The starting design is a nanobody directed at a nuclear transport factor 2 family protein from Aureivirga, and it has no reliably predicted position on that target. All structures and effects described here are computed, with designs judged at the modelled interface rather than by experiment.

Target sequence: MKEMNKAEEEVWKLEEKYWEVLTNLDLDSYLKLWDEELVAWPSWSENIRTKNEIGGSINFVKQGEFLEFSYTLKPYSVKQYDCVVISIYVVKYIFKNTVTNQIESSKSTRILHTWKKDNGAWKIIGGMNTDPV

Starting nanobody: QVKLQESGGGLVQPGESLTLSCAVSVRLFDFFIFGWYRQAPGKQREMVASINWRGKTAYLDSVKGRFTVSRDNTKNTVKLQMNSLKPEDTAIYYCNAFEIEDGYLAFYWGQGTQVTVSS

Here is the predicted structure of the unmutated complex.
């Protein structure tokens, strides 16, 4: 993978933060990464989702909970196009049995996020994902 | 696919008890957060109780001490024990499951079960 420029490095660090705040259920920080006018299409959803739909559901989740799984991120492309950065990567989730420490299962998904810099901050304006075969 | 099916609703008198049950059909039950939500006519849906994968619980203030949520990871069920029921507990009760899927918070809902407490 080629060397990232400054914007691409900033966005990749935000993708790392994205997964940190999501898995720690820091929902206020998670929502702040998304633009108010975002559009996203999760693979499990029949319909495109907007921020109100994501934000509304998140208000039901208690902050401070932890998910007991680990993940790894593998970037495939992080590329700037003017004021936009498109990140394409794979996340692998690993679920472990807490008694035996054996890996019970893992899964992977391909993520595409579109980031736009607005008022000095990068925000996700769109997203789509698919499972690798 | 995630499927949730509630049961145990009904009509009761004030002060009586009910147990709601949610049968959960998922591959990785142990890694979900479950909750019970309720919606009375003309009101917003509200969380009543939640239980995470470690069994840590949280409750709506108005039901704390009266309601108990539990999960059985061997039977893939989530239960809500409702004691000392009041007319204001009348609502449709929904089982909810939550996971991280594809970088989103994925929420799954049952169809609901009616609980009616006579006034």
């Amino acid at each position: 993978m080629k060397e990232m420029n400054k914007a691409e490095e900033e966005v990749w660090k935000l993708e790392e933060k994205y997964w940190e705040v999501l898995t720690n259920l820091d929902l206020d920080s998670y929502l702040k990464l998304w633009d108010e006018e975002l559009v996203a299409w999760p693979s499990w959803s029949e319909n495109i989702r907007t921020k109100n739909e994501i934000g509304g559901s998140i208000n039901f989740v208690k902050q401070g909970e932890f998910l007991e799984f680990s993940y790894t991120l593998k970037p495939y492309s992080v590329k700037q196009y003017d004021c936009v950065v498109i990140s394409i990567y794979v996340v692998k989730y690993i679920f472990k049995n807490t008694v035996t420490n054996q890996i019970e299962s893992s899964k992977s998904t391909r993520i595409l996020h579109t980031w736009k810099k607005d008022n000095g901050a990068w925000k996700i304006i769109g997203g789509m994902n698919t499972d690798p075969v | 696919q995630v499927k949730l099916q509630e049961s145990g609703g009904g009509l009761v008198q004030p002060g009586e008890s009910l147990t709601l049950s949610c049968a959960v059909s998922v591959r990785l039950f142990d890694f979900f957060i479950f909750g019970w939500y309720r919606q009375a006519p003309g009101k917003q849906r509200e969380m009543v109780a939640s239980i995470n994968w470690r069994g840590k619980t949280a409750y709506l203030d108005s039901v704390k001490g009266r309601f108990t949520v539990s999960r059985d990871n061997t039977k893939n069920t989530v239960k809500l024990q409702m004691n000392s029921l009041k007319p204001e507990d009348t609502a449709i009760y929904y089982c909810n499951a939550f996971e991280i899927e594809d970088g989103y918070l994925a929420f799954y809902w049952g169809q609901g079960t009616q609980v009616t407490v006579s006034s």

Residues are numbered sequentially along each chain, not by an antibody scheme.

## Phe107 to Val

Replacing the binder's Phe107, in CDR3, with Val lowers predicted affinity. A broad aromatic ring gives way to a small branched side chain, but neither design docks convincingly, so the comparison is uncertain and no contact explains it.

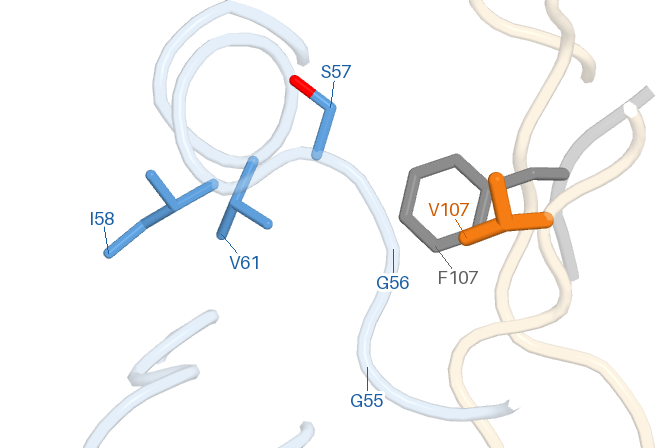
The Phe107 to Val replacement near target Gly56, Ser57 and Ile58, with the old side chain gray, the new one orange and target residues blue. Dashes in these pictures mark polar contacts in a single prediction; a bond that most other predictions lack is treated as absent in the text.

## Tyr104 to Leu

With Leu in place of Tyr104, also in CDR3, predicted affinity falls. Leu lacks both the ring and the hydroxyl, although without a dependable pose for either design the loss is tentative. The starting design remains the current lead.

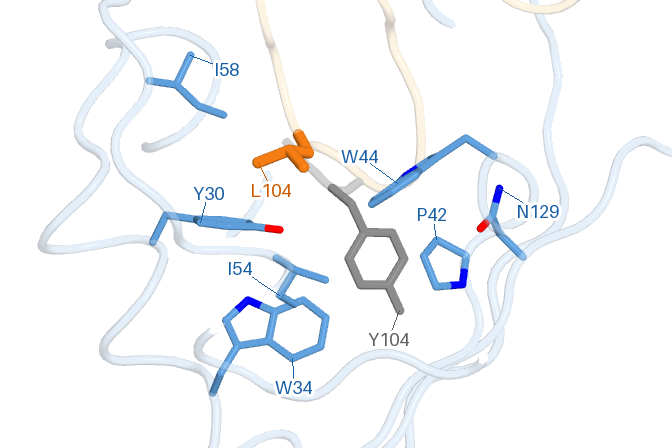
The Tyr104 to Leu replacement, with target Trp34, Pro42, Trp44 and Ile54.

## Trp53 to Thr

Changing Trp53 to Thr in CDR2 raises predicted affinity greatly. The nanobody now takes up a defined position, with Thr53 hydrogen bonding to the backbone of Glu68 in a target loop. A small polar residue may fit against this loop where the bulky indole could not, though Trp53 has no trustworthy contacts for comparison. This design becomes the current lead.

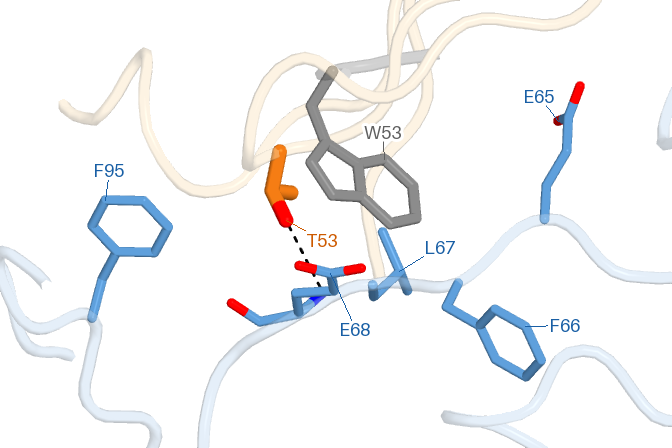
The Trp53 to Thr replacement beside target Phe66, Leu67 and Glu68.

## Asp102 to Gly

Predicted affinity rises when Asp102, in CDR3, becomes Gly. Asp102 rests against target Pro42, Ser43 and Asn129 and hydrogen bonds to the latter two, whereas Gly102 makes a backbone hydrogen bond to target Tyr93. Elsewhere, the binder's Leu28 and Phe98 pick up contacts with target Phe95 and Leu67, while its Asp30 and Phe31 lose some of theirs.

Giving up hydrogen bonds can evidently pay. Glycine may let the loop settle more comfortably, and it spares the cost of stripping water from a carboxylate. Gly102 joins Thr53 in the current lead.

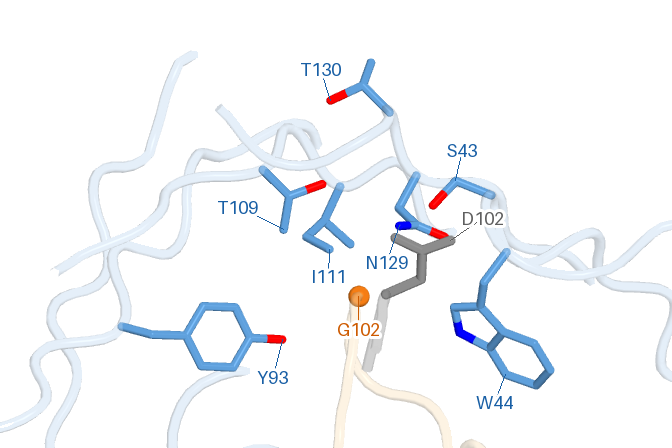
The Asp102 to Gly replacement among target Ser43, Tyr93 and Asn129.

## Leu105 to Tyr

Replacing Leu105 with Tyr in CDR3 brings a rise in predicted affinity. Leu105 touches target Leu27 and Tyr30. Tyr105 lies against target Leu22, Leu25, Tyr30, Gly55 and Ile58, and hydrogen bonds to the backbone of Leu22. The ring appears to fill this largely nonpolar site more fully, while also offering a polar tip.

In CDR1, Asp30 regains target Phe95 and Ser105, Phe31 regains target Phe69, and Leu28 leaves Phe95. Tyr105 is carried forward with Thr53 and Gly102.

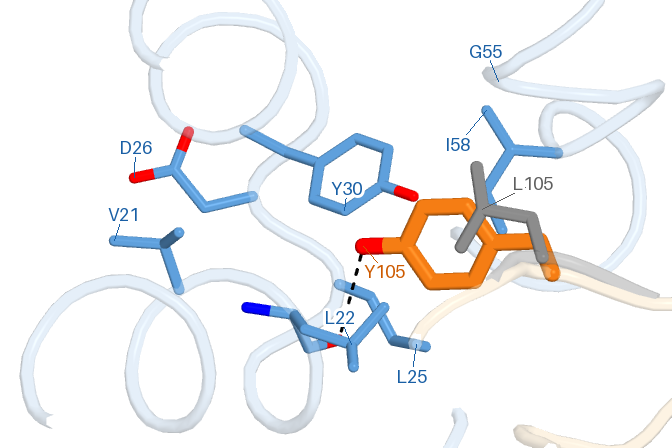
The Leu105 to Tyr replacement among target Leu22, Leu25, Tyr30 and Ile58.

## Arg54 to Gly

Predicted affinity drops when Arg54, in CDR2, is replaced by Gly. Arg54 lies along target Glu68 and forms a salt bridge with it, while Gly only grazes that residue. The binder's Ser50 also loses its hydrogen bond to target Glu65. New packing on target Phe60 and Phe66 does not compensate, which suggests that the charge pair is useful. Arg54 stays.

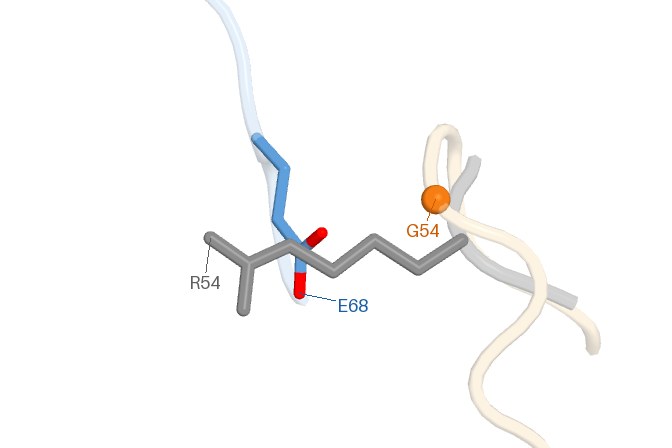
The Arg54 to Gly replacement opposite target Glu68.

## Leu28 to Glu

Exchanging Leu28 for Glu in CDR1 leaves predicted affinity about the same. Leu28 leans on target Lys107, and Glu28 merely brushes the strand from Ser105 to Lys107. No salt bridge forms, so placing an acid near a lysine is not enough in itself. The current lead keeps Leu28.

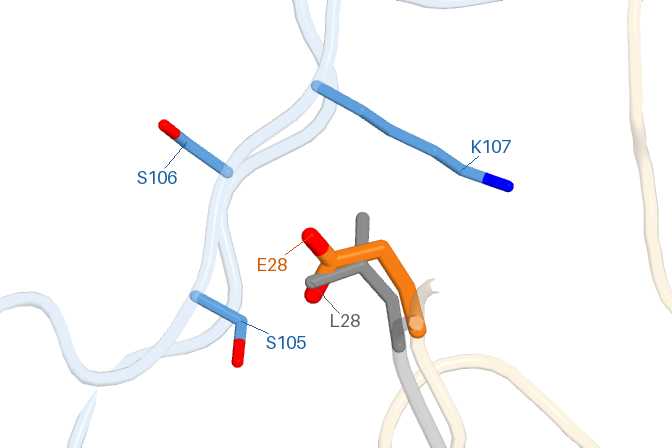
The Leu28 to Glu replacement beside target Ser105, Ser106 and Lys107.

## Tyr105 to Ile

With Ile replacing Tyr105, predicted affinity falls. Ile keeps only the packing on target Leu22, losing the hydrogen bond and the rest of the ring's contacts. The binder's Tyr37 and Asn52 gain hydrogen bonds to the target backbone, but these apparently cannot offset a poorly filled site. Tyr105 is retained.

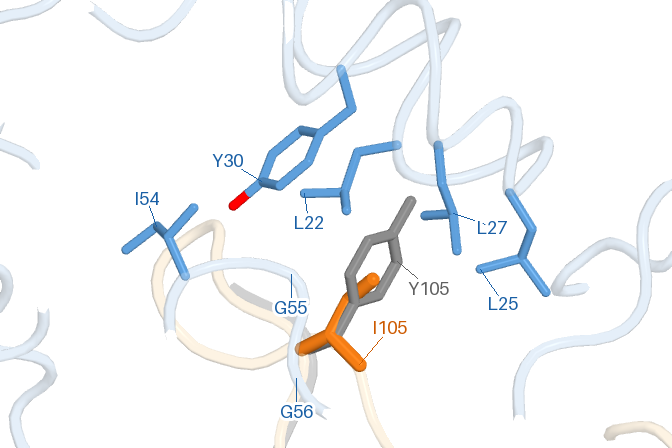
The Tyr105 to Ile replacement near target Leu22, Leu25 and Tyr30.

## Asn52 to Tyr

Changing Asn52 to Tyr in CDR2 makes little difference to predicted affinity. Asn52 skims target Glu65 and Phe66, and Tyr52 comes just as lightly against Phe60 and Val61, while the bond from binder Ser50 to target Glu65 disappears. The added ring finds no close fit, and the current lead is unchanged.

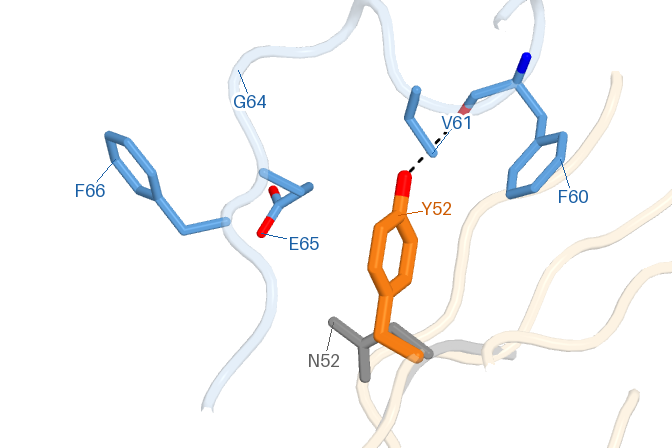
The Asn52 to Tyr replacement near target Phe60, Val61, Glu65 and Phe66.

## Glu101 to Ile

Replacing Glu101 with Ile in CDR3 reduces predicted affinity. Glu101 forms a salt bridge with target Lys107, packs against Trp44 and Pro132, and hydrogen bonds through its backbone to Trp44. Ile keeps Pro132 but transfers its other packing and its backbone bond to target Tyr93.

Contacts shift elsewhere too, with gains at target Phe60 and Phe66 and losses at Ile94 and Glu65. The missing salt bridge is a likely cause, though perhaps not the only one. Glu101 is kept.

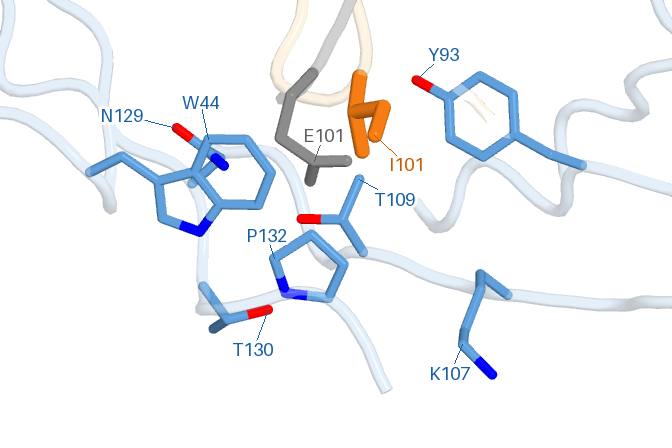
The Glu101 to Ile replacement among target Trp44, Tyr93, Lys107 and Pro132.

## Tyr105 to Val

When Tyr105 becomes Val, predicted affinity declines. Val makes only glancing contact with target Leu22, Tyr30 and their neighbours, and the hydrogen bond to Leu22 is gone. The binder's Ile100 also leaves target Thr23, although its Tyr104 gains a bond to the backbone of target Gly127. Like Ile, Val seems too short for the site, and the current lead stands.

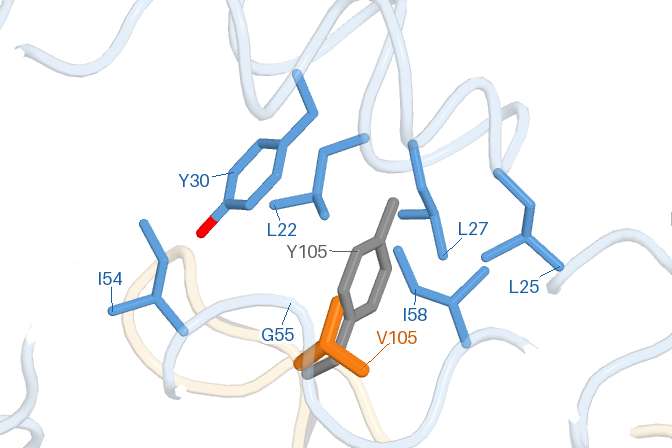
The Tyr105 to Val replacement among target Leu22, Tyr30, Ile54 and Gly55.

## Gly103 to Phe

Substituting Phe for Gly103 in CDR3 sends predicted affinity sharply down. The backbone of Gly103 hydrogen bonds to target Tyr18 and Tyr30, whereas the Phe design cannot be placed reliably at all. So close an approach probably leaves no room for a ring. Gly103 remains.

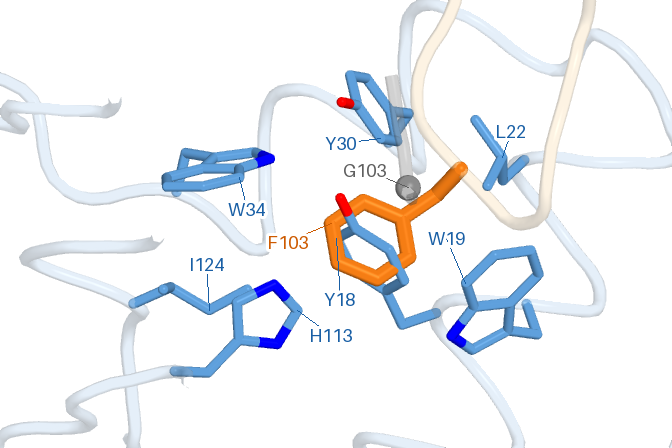
The Gly103 to Phe replacement, laid onto the earlier design's pose, with target Tyr18, Trp19, Leu22 and Tyr30.

## Gly102 to Pro

Predicted affinity falls steeply with Pro in place of Gly102. Glycine's backbone bonds to target Tyr93, but with Pro the complex has no dependable pose. Proline restricts the backbone and lacks an amide hydrogen, and either feature could upset the loop's fit. The current lead keeps Gly102.

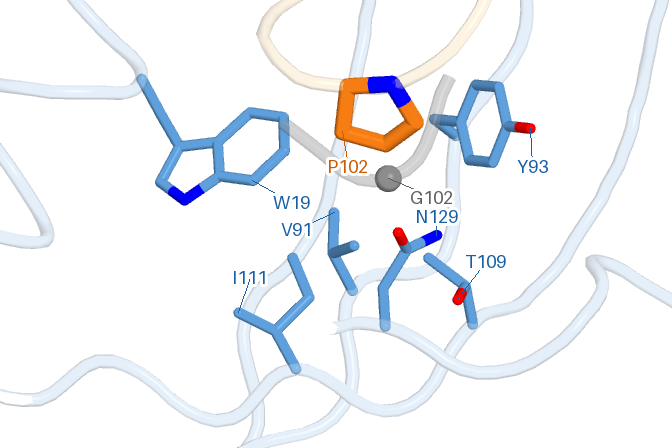
The Gly102 to Pro replacement near target Tyr93, Thr109 and Ile111.

## Asn96 to Ile

Replacing Asn96 with Ile, at the base of CDR3, leaves predicted affinity essentially level. Ile packs against target Phe60, which Asn scarcely reaches, and the binder's Asn52 gains a bond to the backbone of target Phe66. The contacts do not explain why this brings no benefit. Asn96 stays.

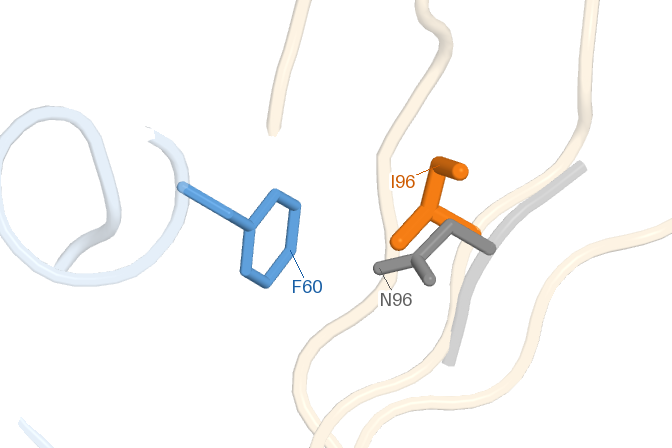
The Asn96 to Ile replacement next to target Phe60.

## Asp30 to Tyr

Predicted affinity holds steady when the binder's Asp30, in CDR1, becomes Tyr. Asp30 touches target Phe95 and hydrogen bonds to Ser105, but sits near the like charge of Glu104. Tyr packs against all three and bonds to Glu104 instead, and framework residues add contacts at target Phe60 and Lys62. These apparent gains yield no clear advantage, so the replacement is not carried forward.

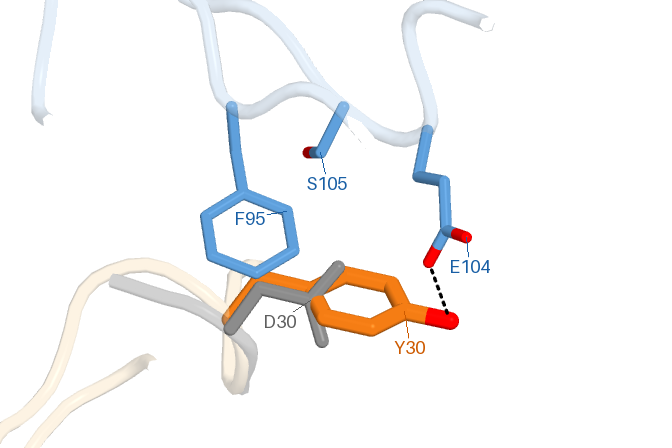
The Asp30 to Tyr replacement beside target Phe95, Glu104 and Ser105.

## Tyr105 to Thr

Changing Tyr105 to Thr causes a large fall in predicted affinity. Thr hydrogen bonds to target Tyr30 and the backbone of Ile54, but of the ring's packing partners it keeps only Tyr30. CDR1 also shifts, losing contacts with target Phe69 and Ser105 and gaining others at Asp131 and Pro132. A small hydroxyl-bearing residue seems unable to stand in for the ring, and Tyr105 is retained.

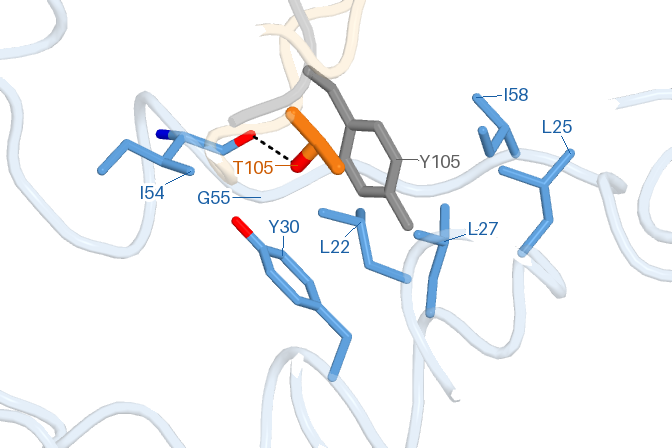
The Tyr105 to Thr replacement among target Leu22, Tyr30 and Ile54.

## What the target asks of a binder

The best design overall combines Trp53 to Thr, Asp102 to Gly and Leu105 to Tyr. Its predicted affinity is far above that of the start, and its interface is modelled with confidence.

Final nanobody: QVKLQESGGGLVQPGESLTLSCAVSVRLFDFFIFGWYRQAPGKQREMVASINTRGKTAYLDSVKGRFTVSRDNTKNTVKLQMNSLKPEDTAIYYCNAFEIEGGYYAFYWGQGTQVTVSS

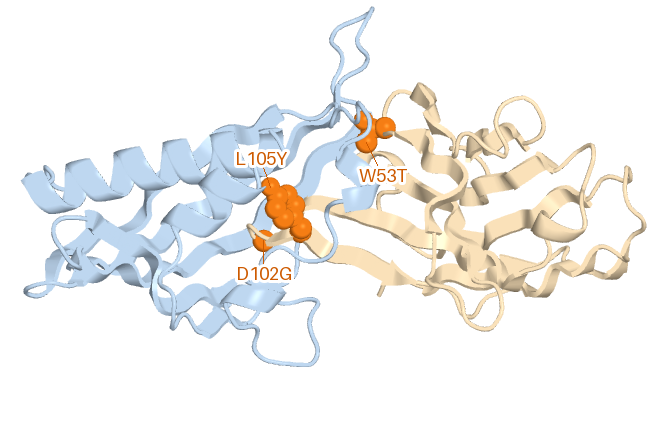
The final complex, with the target pale blue, the binder pale orange and the side chains that differ from the start as orange spheres.

CDR3 carries most of the interface. The predictions favor Tyr at binder position 105, where it spans the site between target Leu22 and Ile58, and Gly at 102 and 103, where the backbone meets target tyrosines. Aromatic side chains supply much of the other packing: binder Tyr104 near target Trp44, Phe98 and Phe107 near target Ile58 and Phe60, and Phe31 along target Tyr93 to Phe95.

The models also favor a small polar Thr at 53 and complementary charges, with binder Arg54 facing target Glu68 and binder Glu101 facing target Lys107. They disfavor removing those charges, bulk at 53 or 103, proline at 102, and short branched side chains at 105. The replacements tried at 28, 30, 52 and 96 make little predicted difference.